# How a nanobody grips a helical surface, one side chain at a time

A single aspartate, presented by a helix, is the landmark of this site: three different side chains of the starting binder meet on it. The target is L-dopachrome isomerase from Clostridia, a member of the macrophage migration inhibitory factor family, and the binder is a nanobody. Everything below, structures and changes in binding alike, is computed and has not been tested in the lab.

Target sequence: MPYINLKTTKKVSDEKCEAIKTAFGKAIETFPGKTEAWLMVGIDDGARLWFKGDASSDSAIVDVELLGTTTNEYAEKMTAVVCDILNRELEISPDRIYVKYREYDKWGWNGQNF

Starting nanobody sequence: QVQLVETGGGLVQAGGSLRLSCVASGGNYSINWMGWFRQAPGKERDFVAGINWKFGVLYYQDSVKGRFTISRDNAKNTVYLQMNSLKPEDTAVYYCKANLTKRDNRFITAEVWGRGTLVTVSS

Residues are numbered sequentially along each chain as shown. The landmark is the target's D84. In the starting design, the binder's W33 (CDR1) packs on it, while N52 and Y59 (both CDR2) each pack on it and hydrogen-bond to it. Nearby on the target's helical surface, F55 of the binder lies over E76, K77 and A80, and K54 forms a salt bridge with E76. The framework residues F37 and F47 pack on the target's R88, as does Y59. From CDR3, K97, N99 and E111 hydrogen-bond to the target's N87, and T109 hydrogen-bonds to D95 in a neighboring loop.

Each step makes one replacement in the parent sequence, the best design so far. A replacement that ranks better is carried forward; otherwise the parent stays as it was.

## 1. Y59V

The first replacement is in CDR2. Y59 hydrogen-bonds to the target's D84 and packs on both D84 and R88. Valine is smaller, with neither a ring nor a polar group.

Y59V ranks far worse, and the parent is unchanged. The prediction no longer settles on a reliable placement for the binder. A likely reason is that valine can offer neither the hydrogen bond nor the broad aromatic surface.

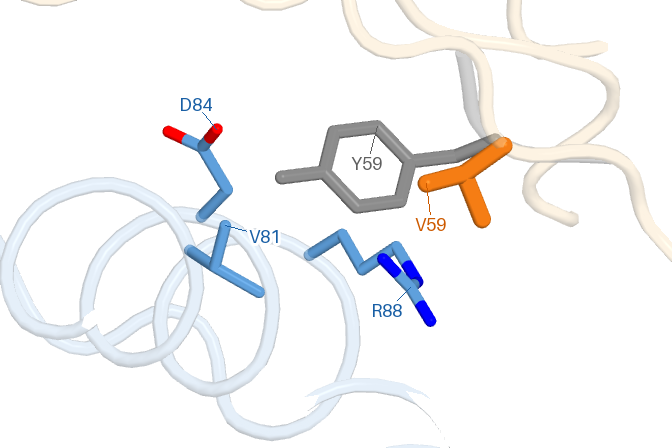
Close-up of Y59V, laid onto the earlier design's pose, with the old side chain gray, the new one orange, and target residues V81, D84 and R88 blue. Dashes in these pictures mark polar contacts in a single prediction; the description keeps to bonds found in a majority of the models.

## 2. W53F

W53 is also in CDR2, but it has no steady contact with the target. The replacement trades one aromatic side chain for a smaller one.

Predicted binding stays about the same, so the parent is kept. F53 has no steady target contact either, which fits the flat result: this side chain appears to be a bystander.

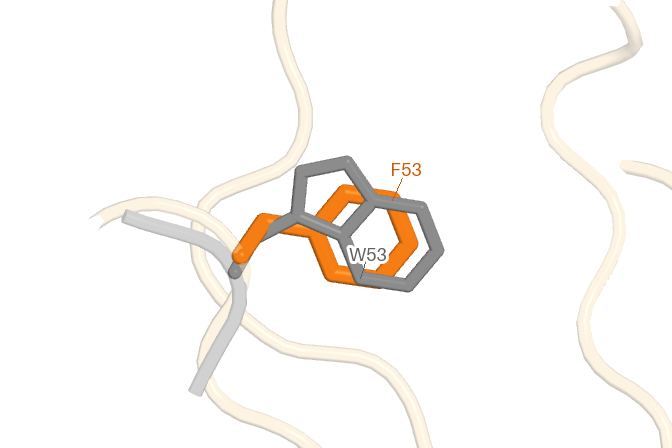
Close-up of W53F, with no target residue close enough to be drawn.

## 3. Y59F

Back at Y59, with its hydrogen bond to D84 and its packing on D84 and R88, phenylalanine keeps the ring and removes only the hydroxyl.

This small change is predicted to diminish binding severely, and the parent stands. No dependable pose emerges. Since the ring is retained, the result suggests that the polar hydroxyl matters beside the charged D84.

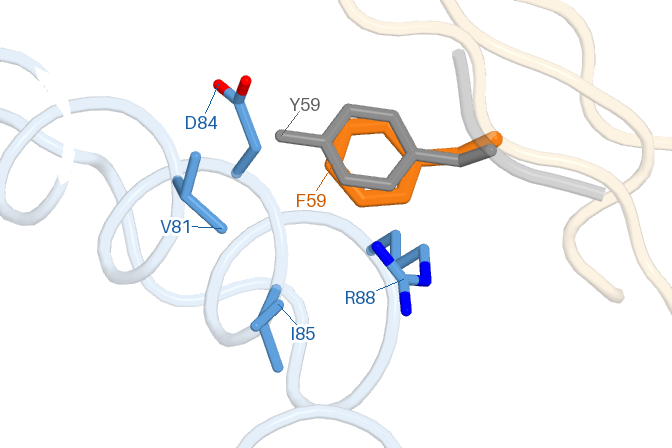
Close-up of Y59F with target residues V81, D84, I85 and R88.

## 4. Y59W

Now the same tyrosine, which touches D84 and R88, gives way to tryptophan, a larger aromatic residue.

Y59W ranks worse, though not as badly as the two previous replacements here, and it is not carried forward. W59 packs on the target's A23, K26, V81, I85 and R88, but its contacts with D84 are gone. More surface touched is not automatically better; losing the polar partnership with D84 probably outweighs the added packing.

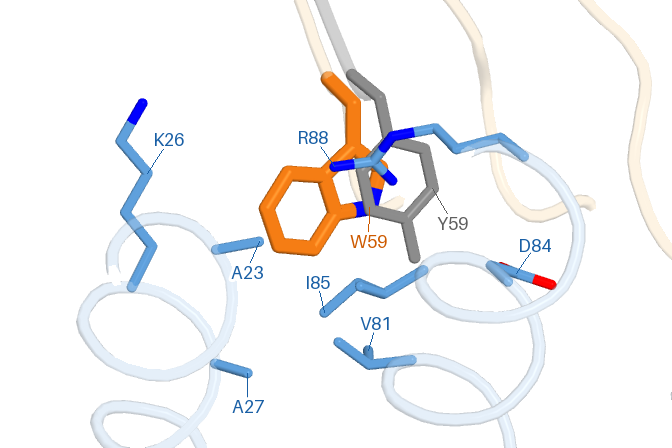
Close-up of Y59W with target residues A23, K26, A27, V81, D84, I85 and R88.

## 5. E111Q

Attention moves to CDR3, where E111 hydrogen-bonds to the target's N87. Glutamine is nearly the same size but has no charge.

The replacement is predicted to boost binding, and E111Q joins the parent sequence. Q111 keeps the hydrogen bond to N87 and adds one to S93. Both partners are polar and uncharged, so a neutral amide plausibly suits them better than a carboxylate.

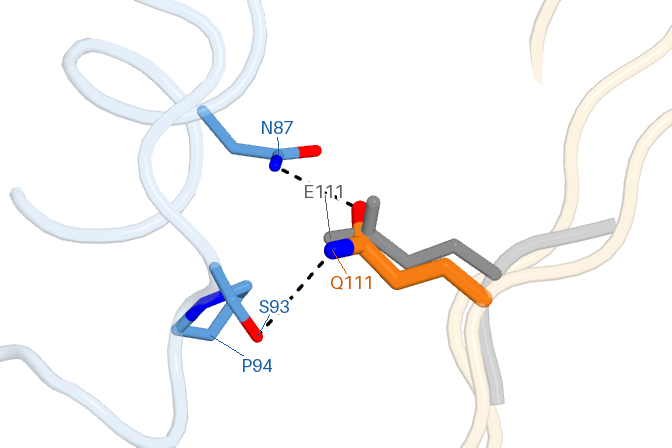
Close-up of E111Q with target residues N87, S93 and P94.

## 6. V57P

On the parent carrying E111Q, V57 in CDR2 grazes the target's K77 and V81. Proline replaces it.

V57P ranks far worse and is set aside. P57 has no steady target contact, although T109 elsewhere now packs on D95. Losing so light a touch hardly explains so large a drop. Proline's rigidity may disturb the loop, but the contacts do not show this directly.

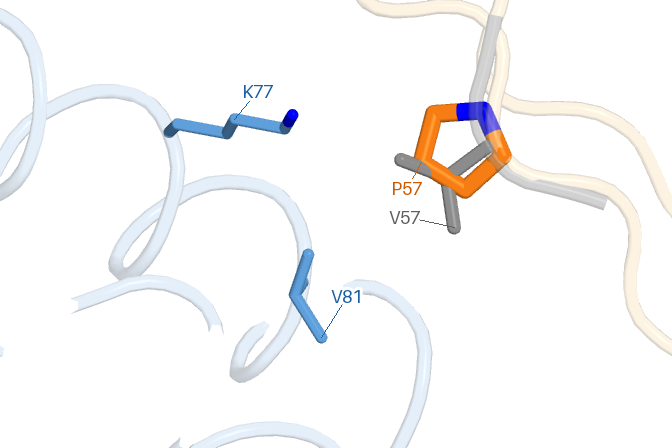
Close-up of V57P with target residues K77 and V81.

## 7. N52K

N52, in CDR2, packs on D84 and hydrogen-bonds to it. Lysine is longer and positively charged, and so opposite in charge to that aspartate.

Even so, predicted binding falls sharply, and N52 is retained. The binder has no trustworthy placement. Opposite charge alone does not seem to make up for losing the compact, neutral amide.

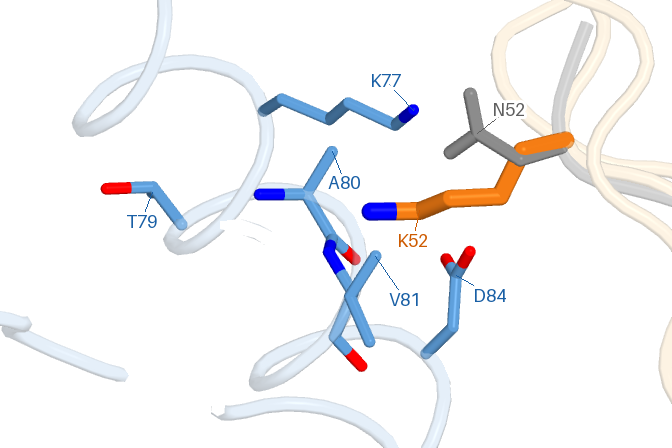
Close-up of N52K, laid onto the earlier design's pose, with target residues K77, T79, A80, V81 and D84.

## 8. N52S

The same asparagine, with its packing and hydrogen bond on D84, is next replaced by serine, which is still polar but shorter.

N52S also ranks far worse, so the parent does not change. Again no convincing pose is found. Serine may simply be too small to replace what asparagine offers D84; polarity by itself looks insufficient.

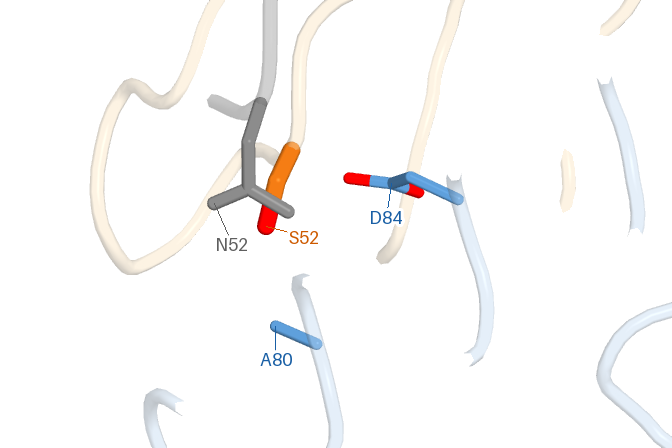
Close-up of N52S with target residues A80 and D84.

## 9. W33F

In CDR1, W33 packs on D84. Phenylalanine keeps an aromatic ring there but takes up less space.

This one ranks better, and W33F joins E111Q in the parent sequence. F33 still packs on D84, so the listed contacts do not explain the gain. One possibility is that the smaller ring fits more comfortably in a spot already shared with N52 and Y59.

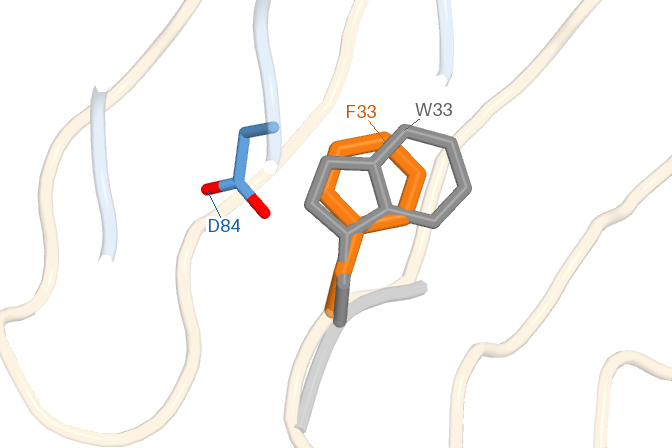
Close-up of W33F with target residue D84.

## 10. F55L

F55, in CDR2, packs on the target's E76, K77 and A80. Leucine is also hydrophobic, but smaller and not aromatic.

Binding is predicted to diminish greatly, and F55 stays. The predicted complex loses its confident arrangement. Greasiness alone does not appear to be enough; the size and flat face of the ring probably matter too.

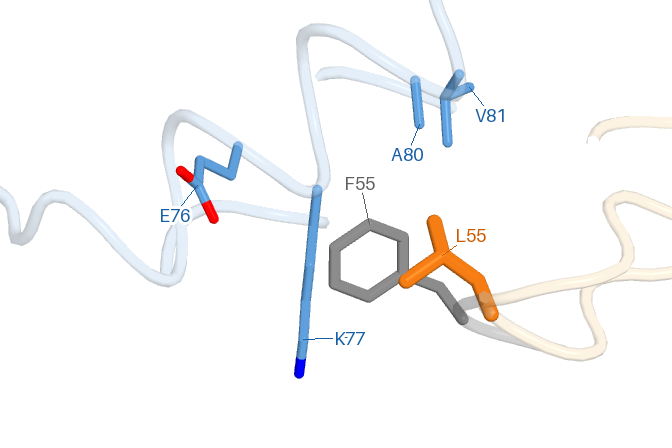
Close-up of F55L with target residues E76, K77, A80 and V81.

## 11. Y59V

Valine is tried once more at position 59, this time in the parent carrying E111Q and W33F. Y59 still hydrogen-bonds to D84 and packs on D84 and R88.

The replacement ranks far worse, as it did in the original background, and is dropped. V59 only brushes R88. Elsewhere, T109 packs on D95, while the binder's K65 comes close to the target's K26, an unfavorable pairing of like charges. The loss of tyrosine's polar and aromatic contacts remains the likeliest reason.

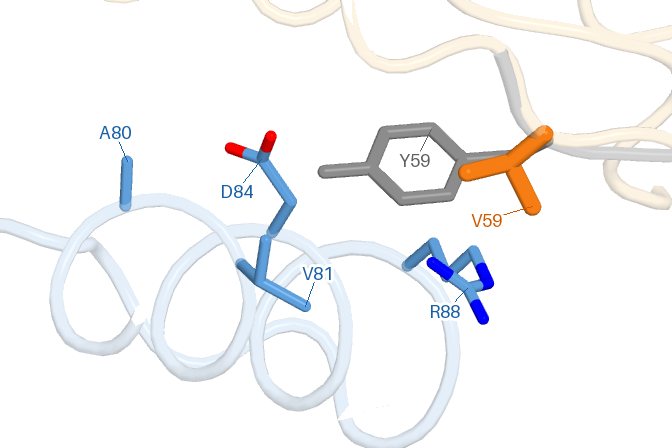
Close-up of Y59V with target residues A80, V81, D84 and R88.

## 12. F55D

Aspartate now replaces F55, the ring over E76, K77 and A80. It is small and negatively charged, with one acidic and one basic target residue nearby.

F55D ranks far worse, leaving the parent intact. No reliable pose is predicted. A small charged group cannot supply the ring's hydrophobic surface, and the possible attraction to K77 does not seem to compensate.

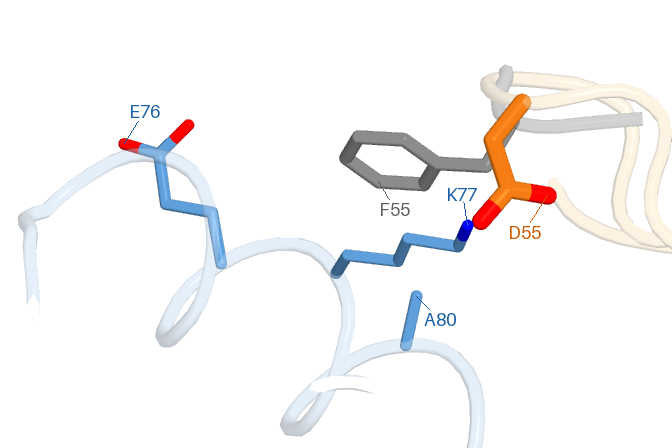
Close-up of F55D, laid onto the earlier design's pose, with target residues E76, K77 and A80.

## 13. N99Y

In CDR3, N99 hydrogen-bonds to the target's N87. Tyrosine is far larger and aromatic, while keeping a polar group.

It ranks worse, and N99 is retained. Y99 packs on P94 and its side chain hydrogen-bonds to the backbone of D95, but the bond to N87 is lost, and so is Y59's packing on R88. The new contacts probably do not repay those losses.

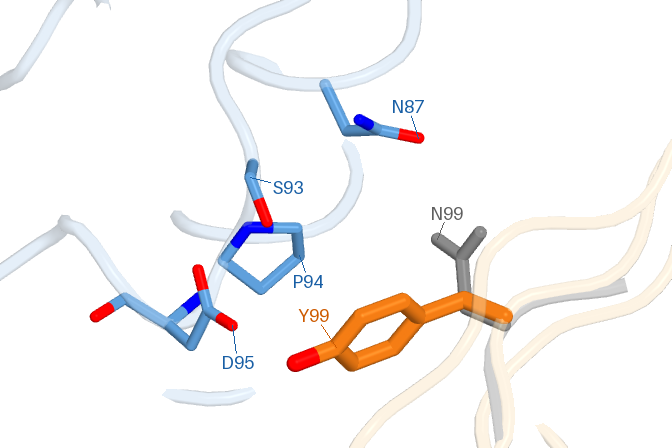
Close-up of N99Y with target residues N87, S93, P94 and D95.

## 14. Y59R

Y59, bonded to D84 and packed on D84 and R88, is replaced by arginine. The newcomer is positively charged, facing an acidic neighbor and a basic one.

Predicted binding drops steeply, and the tyrosine stays. The prediction offers no dependable placement. Any attraction to D84 is probably offset by repulsion from R88, and the aromatic ring is gone.

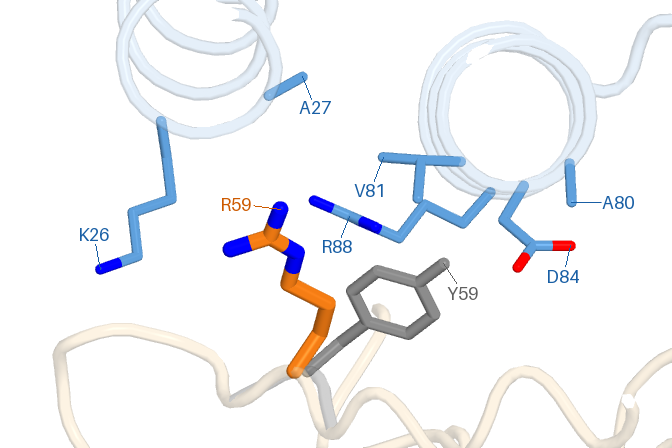
Close-up of Y59R, laid onto the earlier design's pose, with target residues K26, A27, A80, V81, D84 and R88.

## 15. Y59W

Tryptophan returns at position 59, now in the parent with E111Q and W33F. The tyrosine it replaces has the same contacts with D84 and R88 as before.

Y59W ranks far worse, a larger drop than in the starting design, and is not kept. W59 packs on A23, K26, V81, I85 and R88, N52 packs on D84, and the backbone of L58 gains a hydrogen bond to K26. Despite these contacts, position 59 has lost its own hydrogen bond to D84, which is the likely cost.

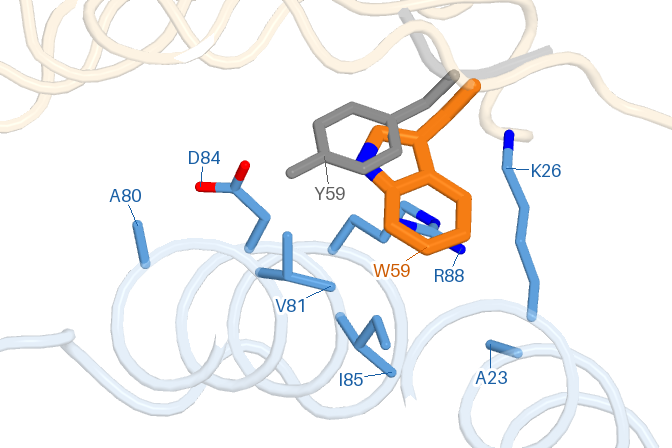
Close-up of Y59W with target residues A23, K26, A80, V81, D84, I85 and R88.

## 16. K102P

K102 is in CDR3 and has no steady contact with the target. Proline is uncharged and more rigid.

The replacement is predicted to boost binding, so the parent now carries E111Q, W33F and K102P. P102 does not touch the target either. What changes is T109: it now packs on P94, and its hydrogen bond to D95 is replaced by one from its own backbone. The benefit may therefore be indirect, through the loop, though the contacts cannot prove it.

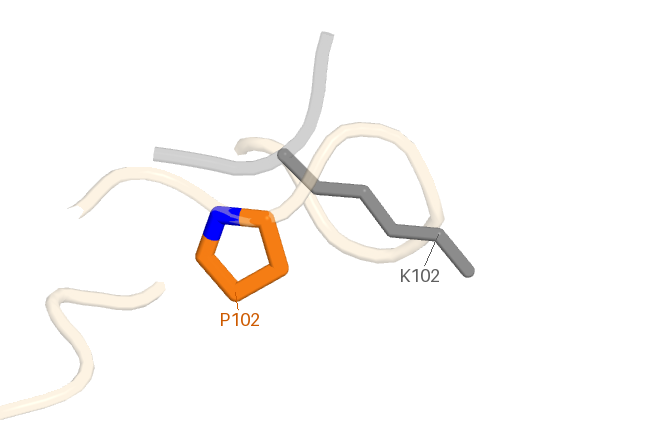
Close-up of K102P, with no target residue close enough to be drawn.

## 17. F55P

At F55, which covers E76, K77 and A80, proline offers a smaller, nonaromatic side chain.

F55P ranks far worse, and the phenylalanine remains. No credible pose survives. As with leucine and aspartate, the missing aromatic surface is the simplest explanation.

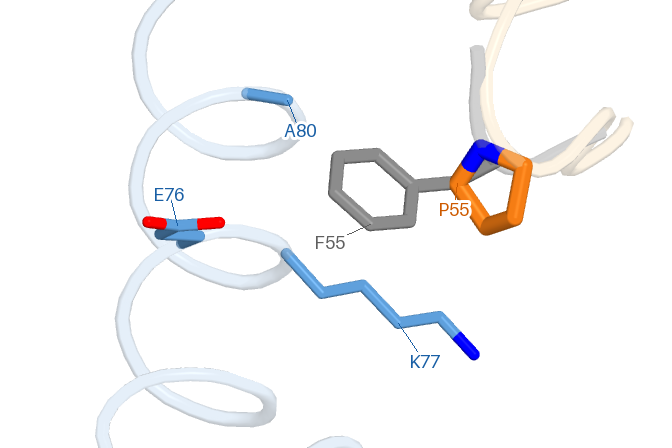
Close-up of F55P, laid onto the earlier design's pose, with target residues E76, K77 and A80.

## 18. N52T

Threonine replaces N52, the residue that packs on and hydrogen-bonds to D84. It is polar and similar in bulk, but has a hydroxyl in place of the amide.

Binding is predicted to suffer badly, and the parent is unchanged. The placement is again unreliable. Together with lysine and serine, this points to the amide itself as the feature that suits D84.

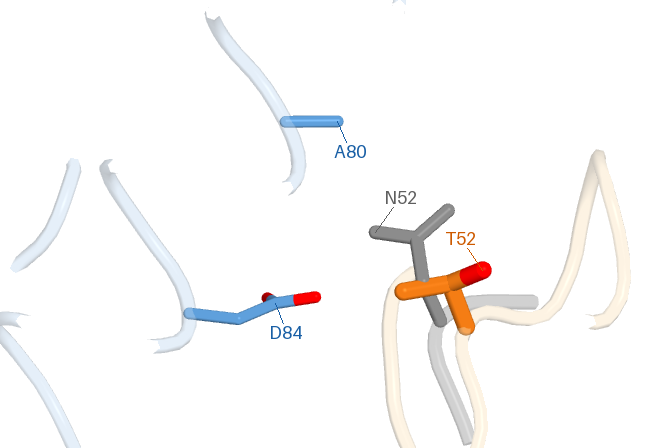
Close-up of N52T, laid onto the earlier design's pose, with target residues A80 and D84.

## 19. T109D

T109, in CDR3, packs on P94 and hydrogen-bonds to D95 through its backbone. Aspartate brings a negative charge to this spot.

T109D ranks far worse and is rejected. No confident arrangement is predicted. Placing one acid beside another, the target's D95, probably causes repulsion.

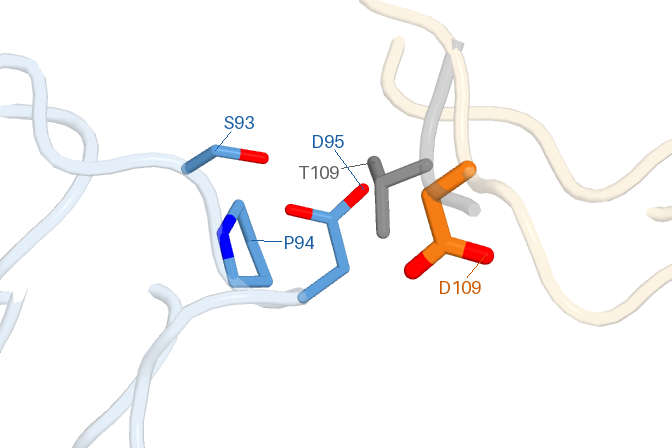
Close-up of T109D, laid onto the earlier design's pose, with target residues S93, P94 and D95.

## The best design, and what this target wants

The best design carries W33F, K102P and E111Q, and is predicted to rank far better than the starting nanobody.

Final nanobody sequence: QVQLVETGGGLVQAGGSLRLSCVASGGNYSINFMGWFRQAPGKERDFVAGINWKFGVLYYQDSVKGRFTISRDNAKNTVYLQMNSLKPEDTAVYYCKANLTPRDNRFITAQVWGRGTLVTVSS

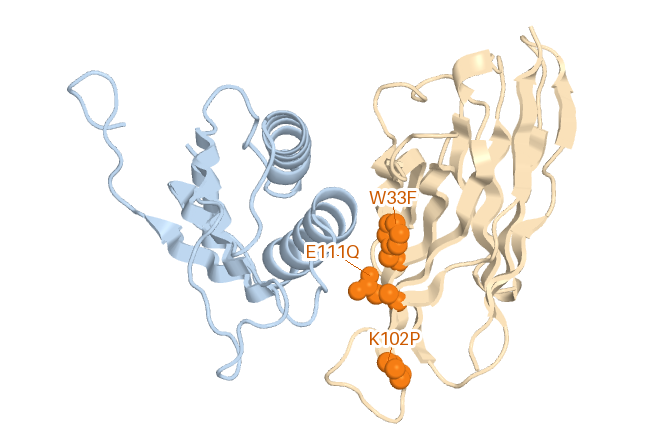
The whole final complex, with the target pale blue, the binder pale orange, and the side chains that differ from the start shown as orange spheres.

The predictions favor a binder that treats D84 as its anchor. At position 59 they favor tyrosine, which combines a ring with a hydroxyl: valine, phenylalanine, tryptophan and arginine all rank worse. At position 52 they favor asparagine over lysine, serine and threonine, so neither positive charge nor a small hydroxyl seems an adequate substitute. At position 33, a phenylalanine ring ranks better than the bulkier tryptophan.

Over E76, K77 and A80, the predictions favor phenylalanine at position 55; leucine, aspartate and proline all cost heavily. Nearby, V57 packs on V81 in the final design, and the one replacement tried, proline, is best avoided.

Around N87, uncharged polar side chains do well. Glutamine ranks better than glutamate at position 111, and asparagine better than tyrosine at 99. The extra bond from Q111 to S93 is not among the final design's contacts, so it may not be the whole reason for that gain. K97 also bonds to N87 but was never varied. Near D95, the predictions warn against adding negative charge at position 109.

Residues away from the target deserve care too. Position 53 tolerates phenylalanine with little change, while proline at 102 helps without touching the target. The broader lesson is to match the chemistry of D84 and N87 first, and not to assume that more contacts mean better binding.